# Nanobody mutations at a helix and strand site on a DUF2188 protein

The target is a DUF2188 domain-containing protein from Desulfovibrionaceae, possibly represented here by a single domain. All structures and binding effects described are computed, and none is measured.

Target sequence: MAESVTESYKGQTIKLTPKDEKCSNWALTLLDSEGNEWQHVPMAGDTKEAALERGRQMIDHEEARTK

Starting nanobody sequence: QVQLQESGGGLVMTGGSLRLSCAVSGRTGSLDAMAWFRQAPGKEREFVSGMNLSGDKTYSADSVKDRFTISRDKTKNTVYLQMNSLKPEDTAVYYCAADDFPLGVLSTTENWYDYWGQGTQVTVSS

Predicted complex (target, then binder):
């Protein structure tokens, strides 16, 4: 059974969930500062590190939209 | 700078098939992903199926993954949703959506997409 991994980034939470036992496909969920999900990417990367970087890039992009 | 127009909706009997089309015009080469969403009366708009345009990877919601297939024709700048084995619960307005962020992200969340069509009605009768 695989566990989700979380990391804080710019006040948000990046949640990574492995989608197989070998952790070769990771889903990505972004939670805002209140803990509410605002993004979900079911195929965010084939490594934890790639999926995490993608989450950071999505948060940076949203910040640039001037929300 | 990108316009999306859906077509192909209509009335169909349970068990029937429809193919929806999303014609893309404008700066079509900048698009990164396209997705179909649908909204039934009184419900929130939900992800149906999507495609990353650079690598042609696709993802479909569990409720439709064995019945709906997303594809595209690069020469016509058109994305399709083939809908088979239709059920009354598939009745909804179907929207195509696109983003132009070069991150390779296929999100299931509607607020990721900046470009939207006006929708096409699909009605599945019993």
């Amino acid at each position: 059974m695989a566990e989700s991994v979380t990391e804080s980034y710019k006040g948000q939470t990046i949640k990574l969930t492995p989608k197989d036992e070998k952790c070769s496909n990771w889903a990505l969920t972004l939670l805002d500062s209140e803990g509410n999900e605002w993004q979900h990417v079911p195929m965010a990367g084939d490594t934890k590190e790639a999926a995490l970087e993608r989450g950071r890039q999505m948060i940076d992009h949203e910040e640039a939209r001037t929300k | 700078q990108v316009q999306l127009q859906e077509s192909g909706g209509g009335l169909v009997m349970t068990g029937g098939s429809l193919r929806l089309s999303c014609a893309v015009s404008g700066r079509t080469g900048s698009l990164d992903a396209m997705a179909w969403f649908r909204q039934a009366p009184g419900k929130e708009r939900e992800f149906v199926s999507g495609m990353n345009l650079s690598g042609d990877k696709t993802y479909s919601a569990d409720s439709v993954k064995d019945r709906f297939t997303i594809s595209r024709d690069k020469t016509k700048n058109t994305v399709y949703l083939q809908m088979n084995s239709l059920k009354p619960e598939d009745t909804a307005v179907y929207y195509c959506a696109a983003d132009d962020f070069p991150l390779g992200v296929l999100s299931t969340t509607e607020n990721w997409y900046d470009y939207w069509g006006q929708g096409t009605q699909v009605t599945v009768s019993s």

The target site combines strand residues W38 to V41, loop residues K19, P42 and M43, and helical residues R54, Q57, M58, H61, E62, R65 and T66. The nanobody binds mainly through CDR3. Numbering is sequential along each chain and follows no antibody scheme. All mutations are in the binder, and each variant is compared with the best so far, the working design.

## 1. V105I, L106I and T108V

In CDR3, V105 packs against target V41, R54 and M58, L106 grazes V41 to M43, and T108 hydrogen-bonds to the H40 backbone and touches P42. Computationally, this variant binds comparably to the starting design, which is retained. I105 keeps the same partners, and I106 stays peripheral. V108 loses the hydroxyl bond but keeps the backbone pairing and packs on target H40, which may compensate.

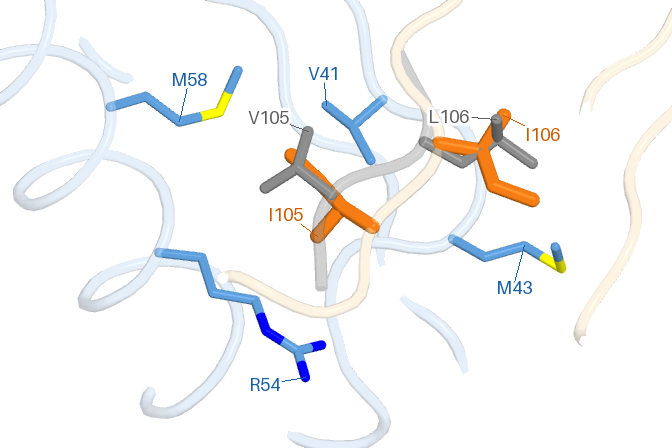
V105I and L106I, with old side chains gray, new ones orange and target V41, M43, R54 and M58 blue. Only one of the repeated predictions is pictured each time, with dashes for its possible hydrogen bonds; some don't hold up in repeat predictions, and the text doesn't count them.

## 2. Y59Q, L103M and N111Q

Y59 in CDR2 rests on target P42 and M43. In CDR3, L103 packs against target Q57 and M58, and N111 hydrogen-bonds to Q39 and R65. These mutations may render the binder far less potent, and they are dropped. No reliable pose emerges, so the cause is unresolved.

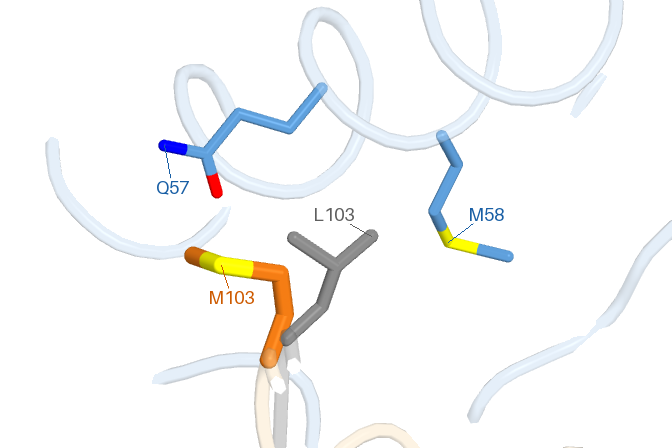
L103M beside target Q57 and M58.

## 3. G55D, V105I and L106I

G55 in CDR2 has no stable contact, while V105 and L106 lie against and beside target V41, respectively. Applied to this binder, the set is predicted to be beneficial, and it gives the new working design. D55 remains off the interface, I105 keeps valine's partners, I106 stays marginal, and binder S107 loses a hydrogen bond to target H40. The contacts do not explain the gain. Relative to variant 1, the difference lies in adding D55, keeping T108, or both.

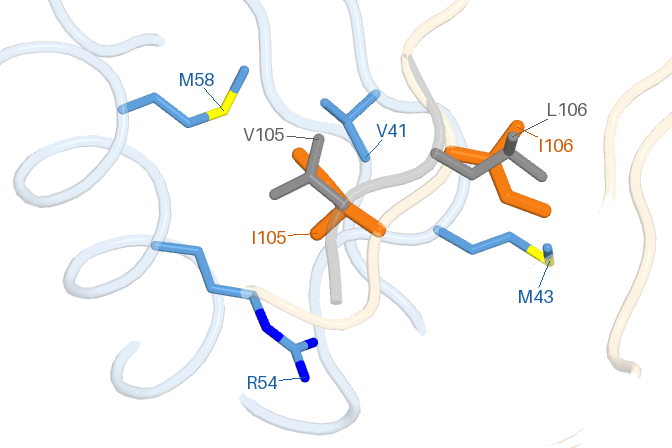
V105I and L106I near target V41, M43, R54 and M58.

## 4. T108H, T109F and W112Y

T108 and T109 hydrogen-bond to the backbone of target H40, and W112 packs against Q39, M58 and H61. Once these mutations are in the sequence, predicted affinity is much lower, and they are discarded. The complex cannot be modelled with confidence. Bulky rings may fit poorly where threonines meet the strand, and tyrosine offers less surface than tryptophan.

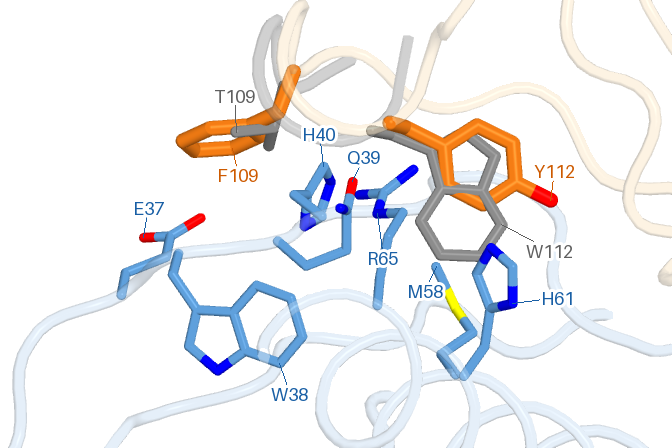
T109F and W112Y with target E37 to H40, M58, H61 and R65.

## 5. K57S, F101Y and N111Y

Binder K57 in CDR2 makes no lasting contact, F101 packs on target H61, and N111 bonds through its backbone to R65. Computationally, the variant binds more favorably and becomes the working design. Y111 packs on target W38 and E62 and hydrogen-bonds to E62, while binder S107 regains its H40 bond. Y101 still meets H61, and S57 stays clear. A ring that reaches both strand and helix is the likeliest contributor, although no mutation is isolated.

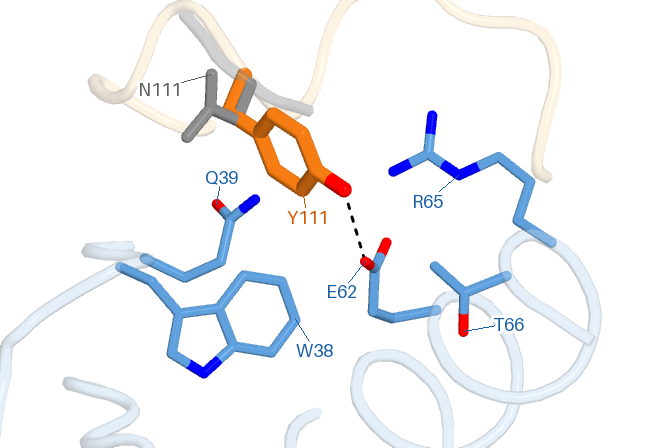
N111Y among target W38, Q39, E62, R65 and T66.

## 6. L103E, I106L and Y111L

L103 packs against target Q57 and M58, I106 brushes the strand, and Y111 engages W38 and E62. These mutations may make the binder much less potent, so the working design stands. E103 keeps only its backbone bond to target R54, L106 remains peripheral, and L111 makes only glancing contacts. A carboxylate probably suits M58 poorly, and leucine cannot hydrogen-bond to E62.

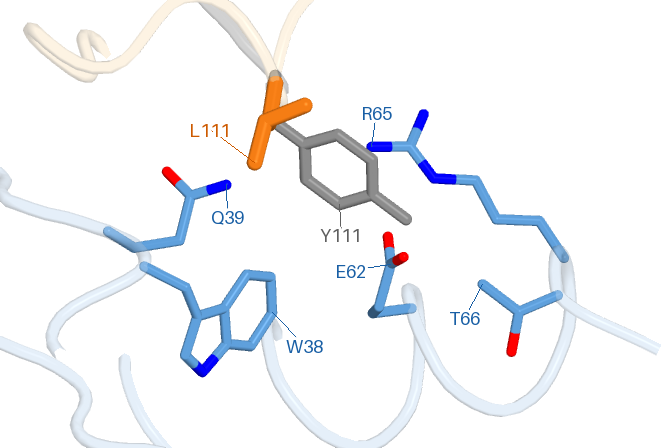
Y111L with target W38, Q39, E62, R65 and T66.

## 7. L103V, I105F and S107R

L103 and I105 both pack on target M58, and S107 hydrogen-bonds to Q39 and H40. The combination is predicted to be strongly detrimental and is not adopted. Its binding mode is uncertain. Phenylalanine and arginine may crowd positions fitted to smaller residues.

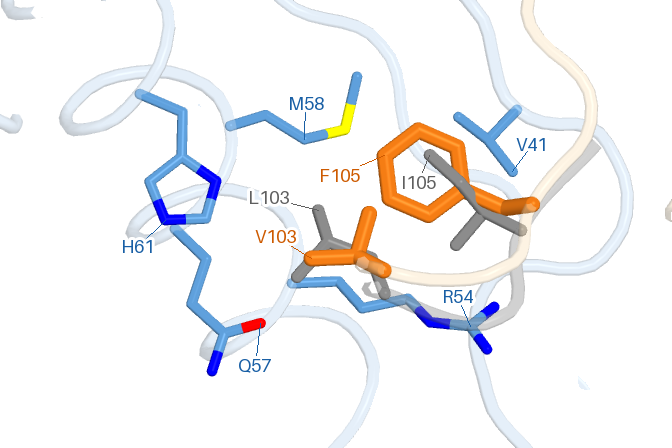
L103V and I105F beside target V41, R54, Q57, M58 and H61.

## 8. I105V, T108I and W112S

I105 touches target V41, R54 and M58, T108 pairs with H40, and W112 spans Q39, M58 and H61. With these mutations, expected affinity falls sharply, and the working design is kept. I108 preserves the backbone pairing, but V105 no longer reaches M58, and S112 offers only a hydrogen bond to Q39. Lost cover over the target helix probably outweighs new contacts between binder Y111 and target R65.

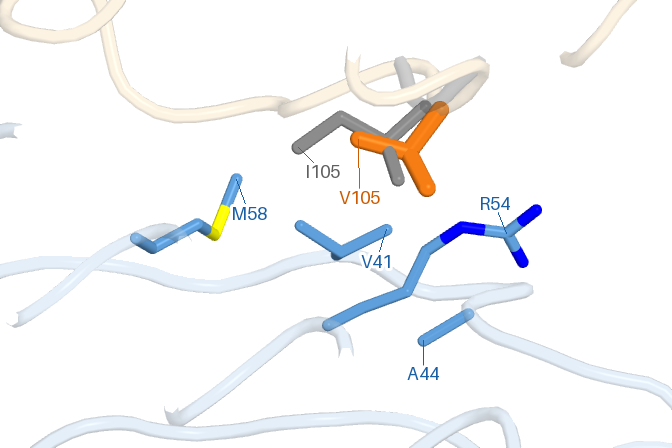
I105V near target V41, A44, R54 and M58.

## 9. Y101F, T109K and Y111Q

Y101 rests on target H61, T109 contacts Q39 and H40, and Y111 meets W38 and E62. Computationally, the variant binds far less favorably and is set aside. No dependable structure is obtained, although losing the threonine hydroxyl and the ring at 111 could weaken two neighboring anchors.

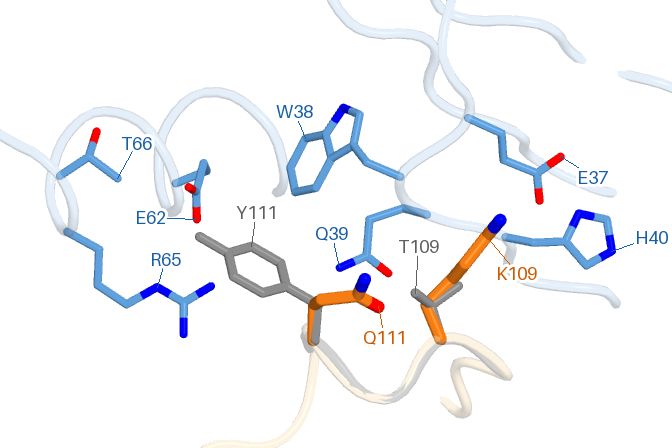
T109K and Y111Q laid onto the working design's pose, with target E37 to H40, E62, R65 and T66.

## 10. G104A, Y111R and D114G

In CDR3, G104 skims target R54, Y111 contacts W38 and E62, and D114 forms a salt bridge with R65. These mutations may leave the binder far less potent, and none is kept. R111 packs on W38 and pairs with E62, but the R65 bridge disappears, as does the backbone bond from binder L103 to target R54. Alanine may distort the loop, and the new charge pair appears insufficient to offset the losses.

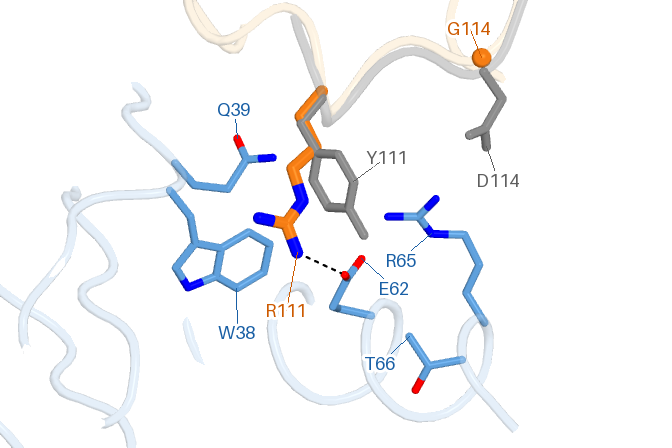
Y111R and D114G with target W38, Q39, E62, R65 and T66.

## 11. Y59I, Y101S and W112I

Y59 covers target P42 and M43, while Y101 and W112 both meet H61. Applied together, the mutations are predicted to be highly detrimental and are not carried forward. The binder's placement is unresolved, plausibly because so much aromatic packing surface is removed.

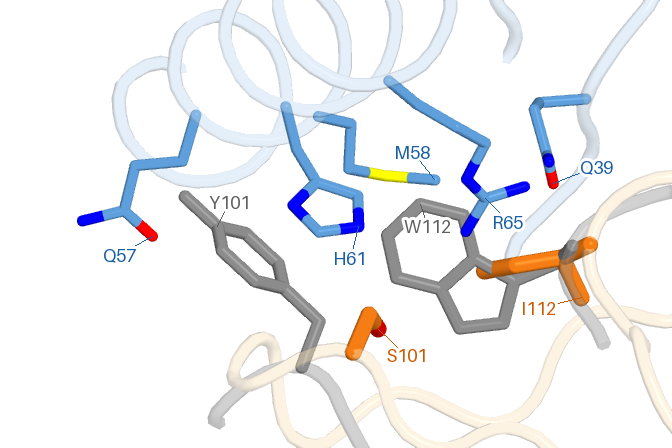
Y101S and W112I near target Q39, Q57, M58, H61 and R65.

## 12. Y101F, T108D and Y111N

Y101 touches target H61, T108 pairs with H40, and Y111 bridges W38 and E62. Once these mutations are present, predicted affinity is much lower, leaving the working design in place. F101 packs more widely on the helix and D108 still bonds to H40, but binder L103 loses target M58. N111 returns to Q39 and R65. Giving up W38 and E62 is a likely cost, and the charge at 108 may add to it.

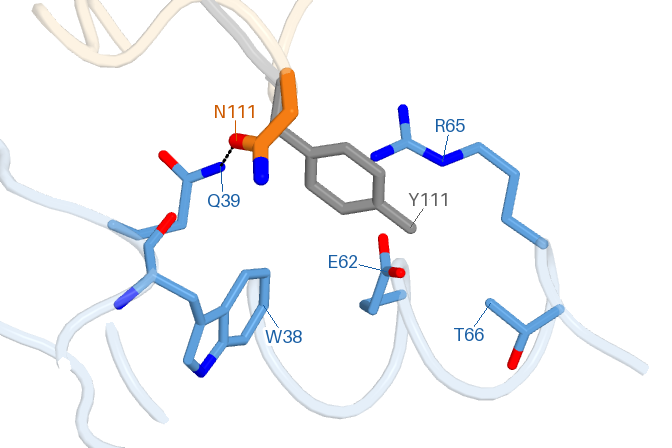
Y111N beside target W38, Q39, E62, R65 and T66.

## 13. Y101H, T108R and Y111N

Y101 packs on target H61, T108 on P42, and Y111 on W38 and E62. Computationally, the variant binds much less favorably and is dropped. No trustworthy pose is available. It shares Y111N with variant 12, and arginine may also be too long for the strand edge.

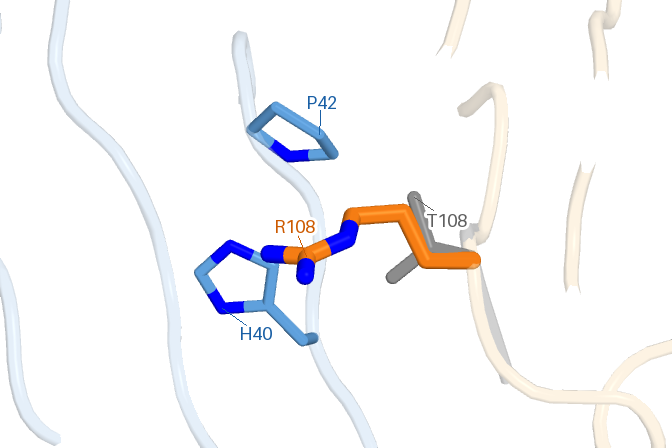
T108R laid onto the working design's pose, next to target H40 and P42.

## 14. Y101F, I105V and T108V

Y101 contacts target H61, I105 contacts V41, R54 and M58, and T108 bonds to H40. These mutations may leave the binder about equally potent, and the working design is unchanged. F101 keeps H61, V105 loses M58, and V108 retains the backbone pairing. The hydroxyls at 101 and 108 thus appear dispensable. By inference, W112S is the leading suspect in variant 8, and Y101F is an unlikely culprit in variants 9 and 12.

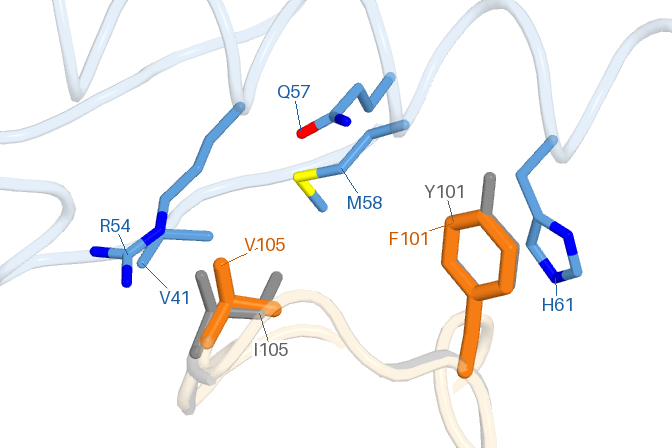
Y101F and I105V with target V41, R54, Q57, M58 and H61.

## 15. A33S, N52T and E110P

A33 in CDR1, N52 in CDR2 and E110 in CDR3 all lack persistent target contacts. Applied to this binder, the set is predicted to be beneficial and becomes the working design. The new residues also stay off the target, but binder Y111 gains a hydrogen bond to target R65. Proline may stiffen CDR3 beside Y111, although the three effects cannot be separated.

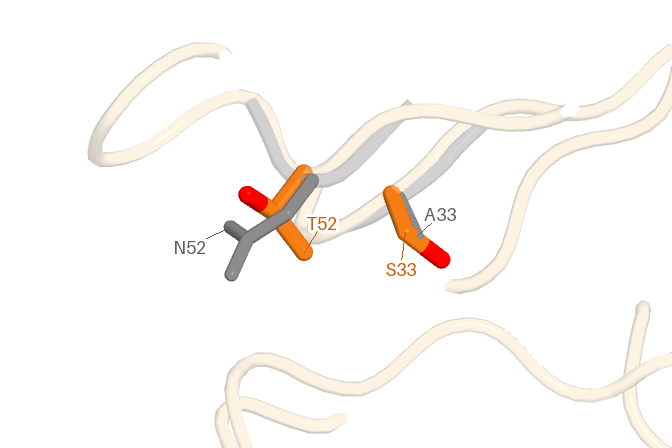
A33S and N52T, with no target residue close enough to be drawn.

## 16. L103F, I105M and T109S

L103 and I105 share target M58, and T109 bonds to the H40 backbone. With these mutations, expected affinity is far lower, and they are discarded. F103 spreads to target R54 and H61, M105 trades M58 for A44, and S109 bonds to W38 instead. Binder W112 loses H61, and Y111 loses its R65 bond while Y101 gains one. The larger ring may displace established packing, so extra contacts need not mean a better fit.

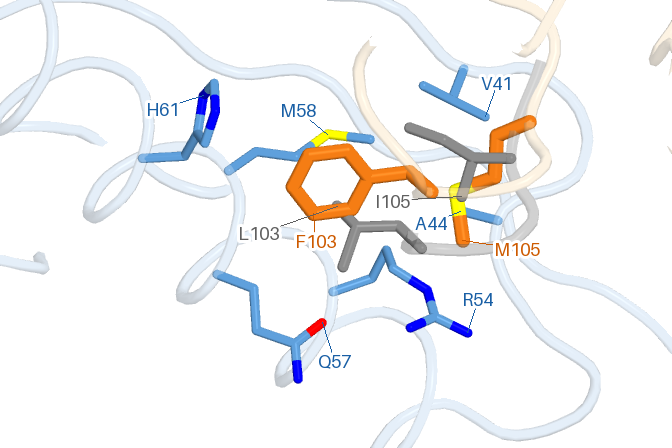
L103F and I105M among target V41, A44, R54, Q57, M58 and H61.

## 17. Y59H, I106V and W112L

Y59 lies on target P42 and M43, I106 skirts the strand, and W112 packs on Q39, M58 and H61. Computationally, the variant binds far less favorably and is not retained. H59 loses M43, V106 stays marginal, and L112 only grazes Q39 and M58. Binder T109 shifts its bond from target H40 to W38, and Y111 releases R65. Leucine probably underfills the space between strand and helix.

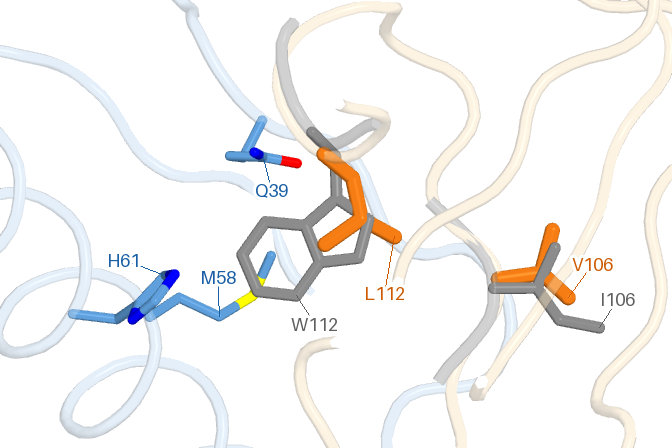
I106V and W112L near target Q39, M58 and H61.

## 18. Y101S, I105D and W112I

Y101 and W112 both contact target H61, and I105 packs on V41, R54 and M58. These mutations may render the binder much less potent, so the working design stays. D105 forms a salt bridge with R54, but S101 scarcely reaches H61, I112 leaves the helix, and binder D114 loses target R65. The new bridge probably cannot repay two lost rings and a charge placed against V41 and M58.

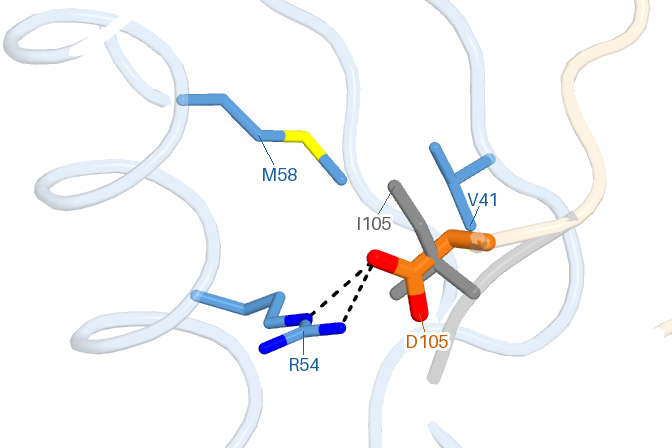
I105D beside target V41, R54 and M58.

## The final design and what the target favors

Variant 15 is the best overall, with a confidently modelled interface and far better predicted binding than the start. It carries A33S, N52T, G55D, K57S, F101Y, V105I, L106I, E110P and N111Y.

Final sequence: QVQLQESGGGLVMTGGSLRLSCAVSGRTGSLDSMAWFRQAPGKEREFVSGMTLSDDSTYSADSVKDRFTISRDKTKNTVYLQMNSLKPEDTAVYYCAADDYPLGIISTTPYWYDYWGQGTQVTVSS

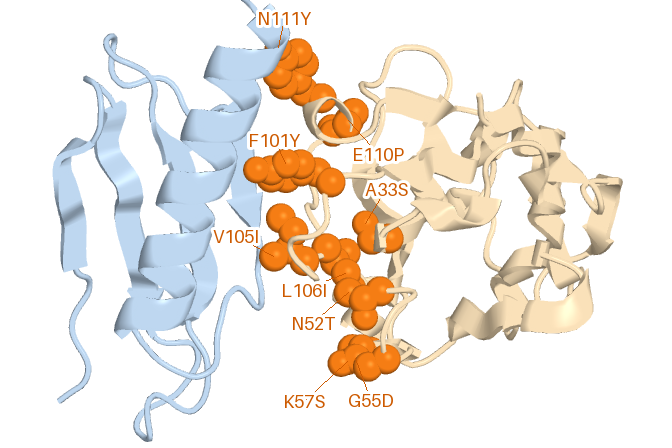
The final complex, with the target pale blue, the binder pale orange and side chains that differ from the start as orange spheres.

Because mutations come in groups, preferences at single positions remain inferences. At the helix, the predictions favor tryptophan at binder 112, tyrosine at 111 to reach target W38, E62 and R65, and tyrosine or phenylalanine at 101 against H61. They also favor leucine at 103 and isoleucine or valine at 105 around target M58, with D114 paired to R65.

Along the strand, they favor small hydrogen-bonding residues at binder 107 and 109, and threonine or valine at 108 with its backbone paired to target H40. Tyrosine at 59 covers target P42 and M43. Positions away from the contact surface may also improve predicted binding. The predictions disfavor shrinking the aromatic residues, adding bulk along the strand, and putting charge or larger side chains at 103 and 105.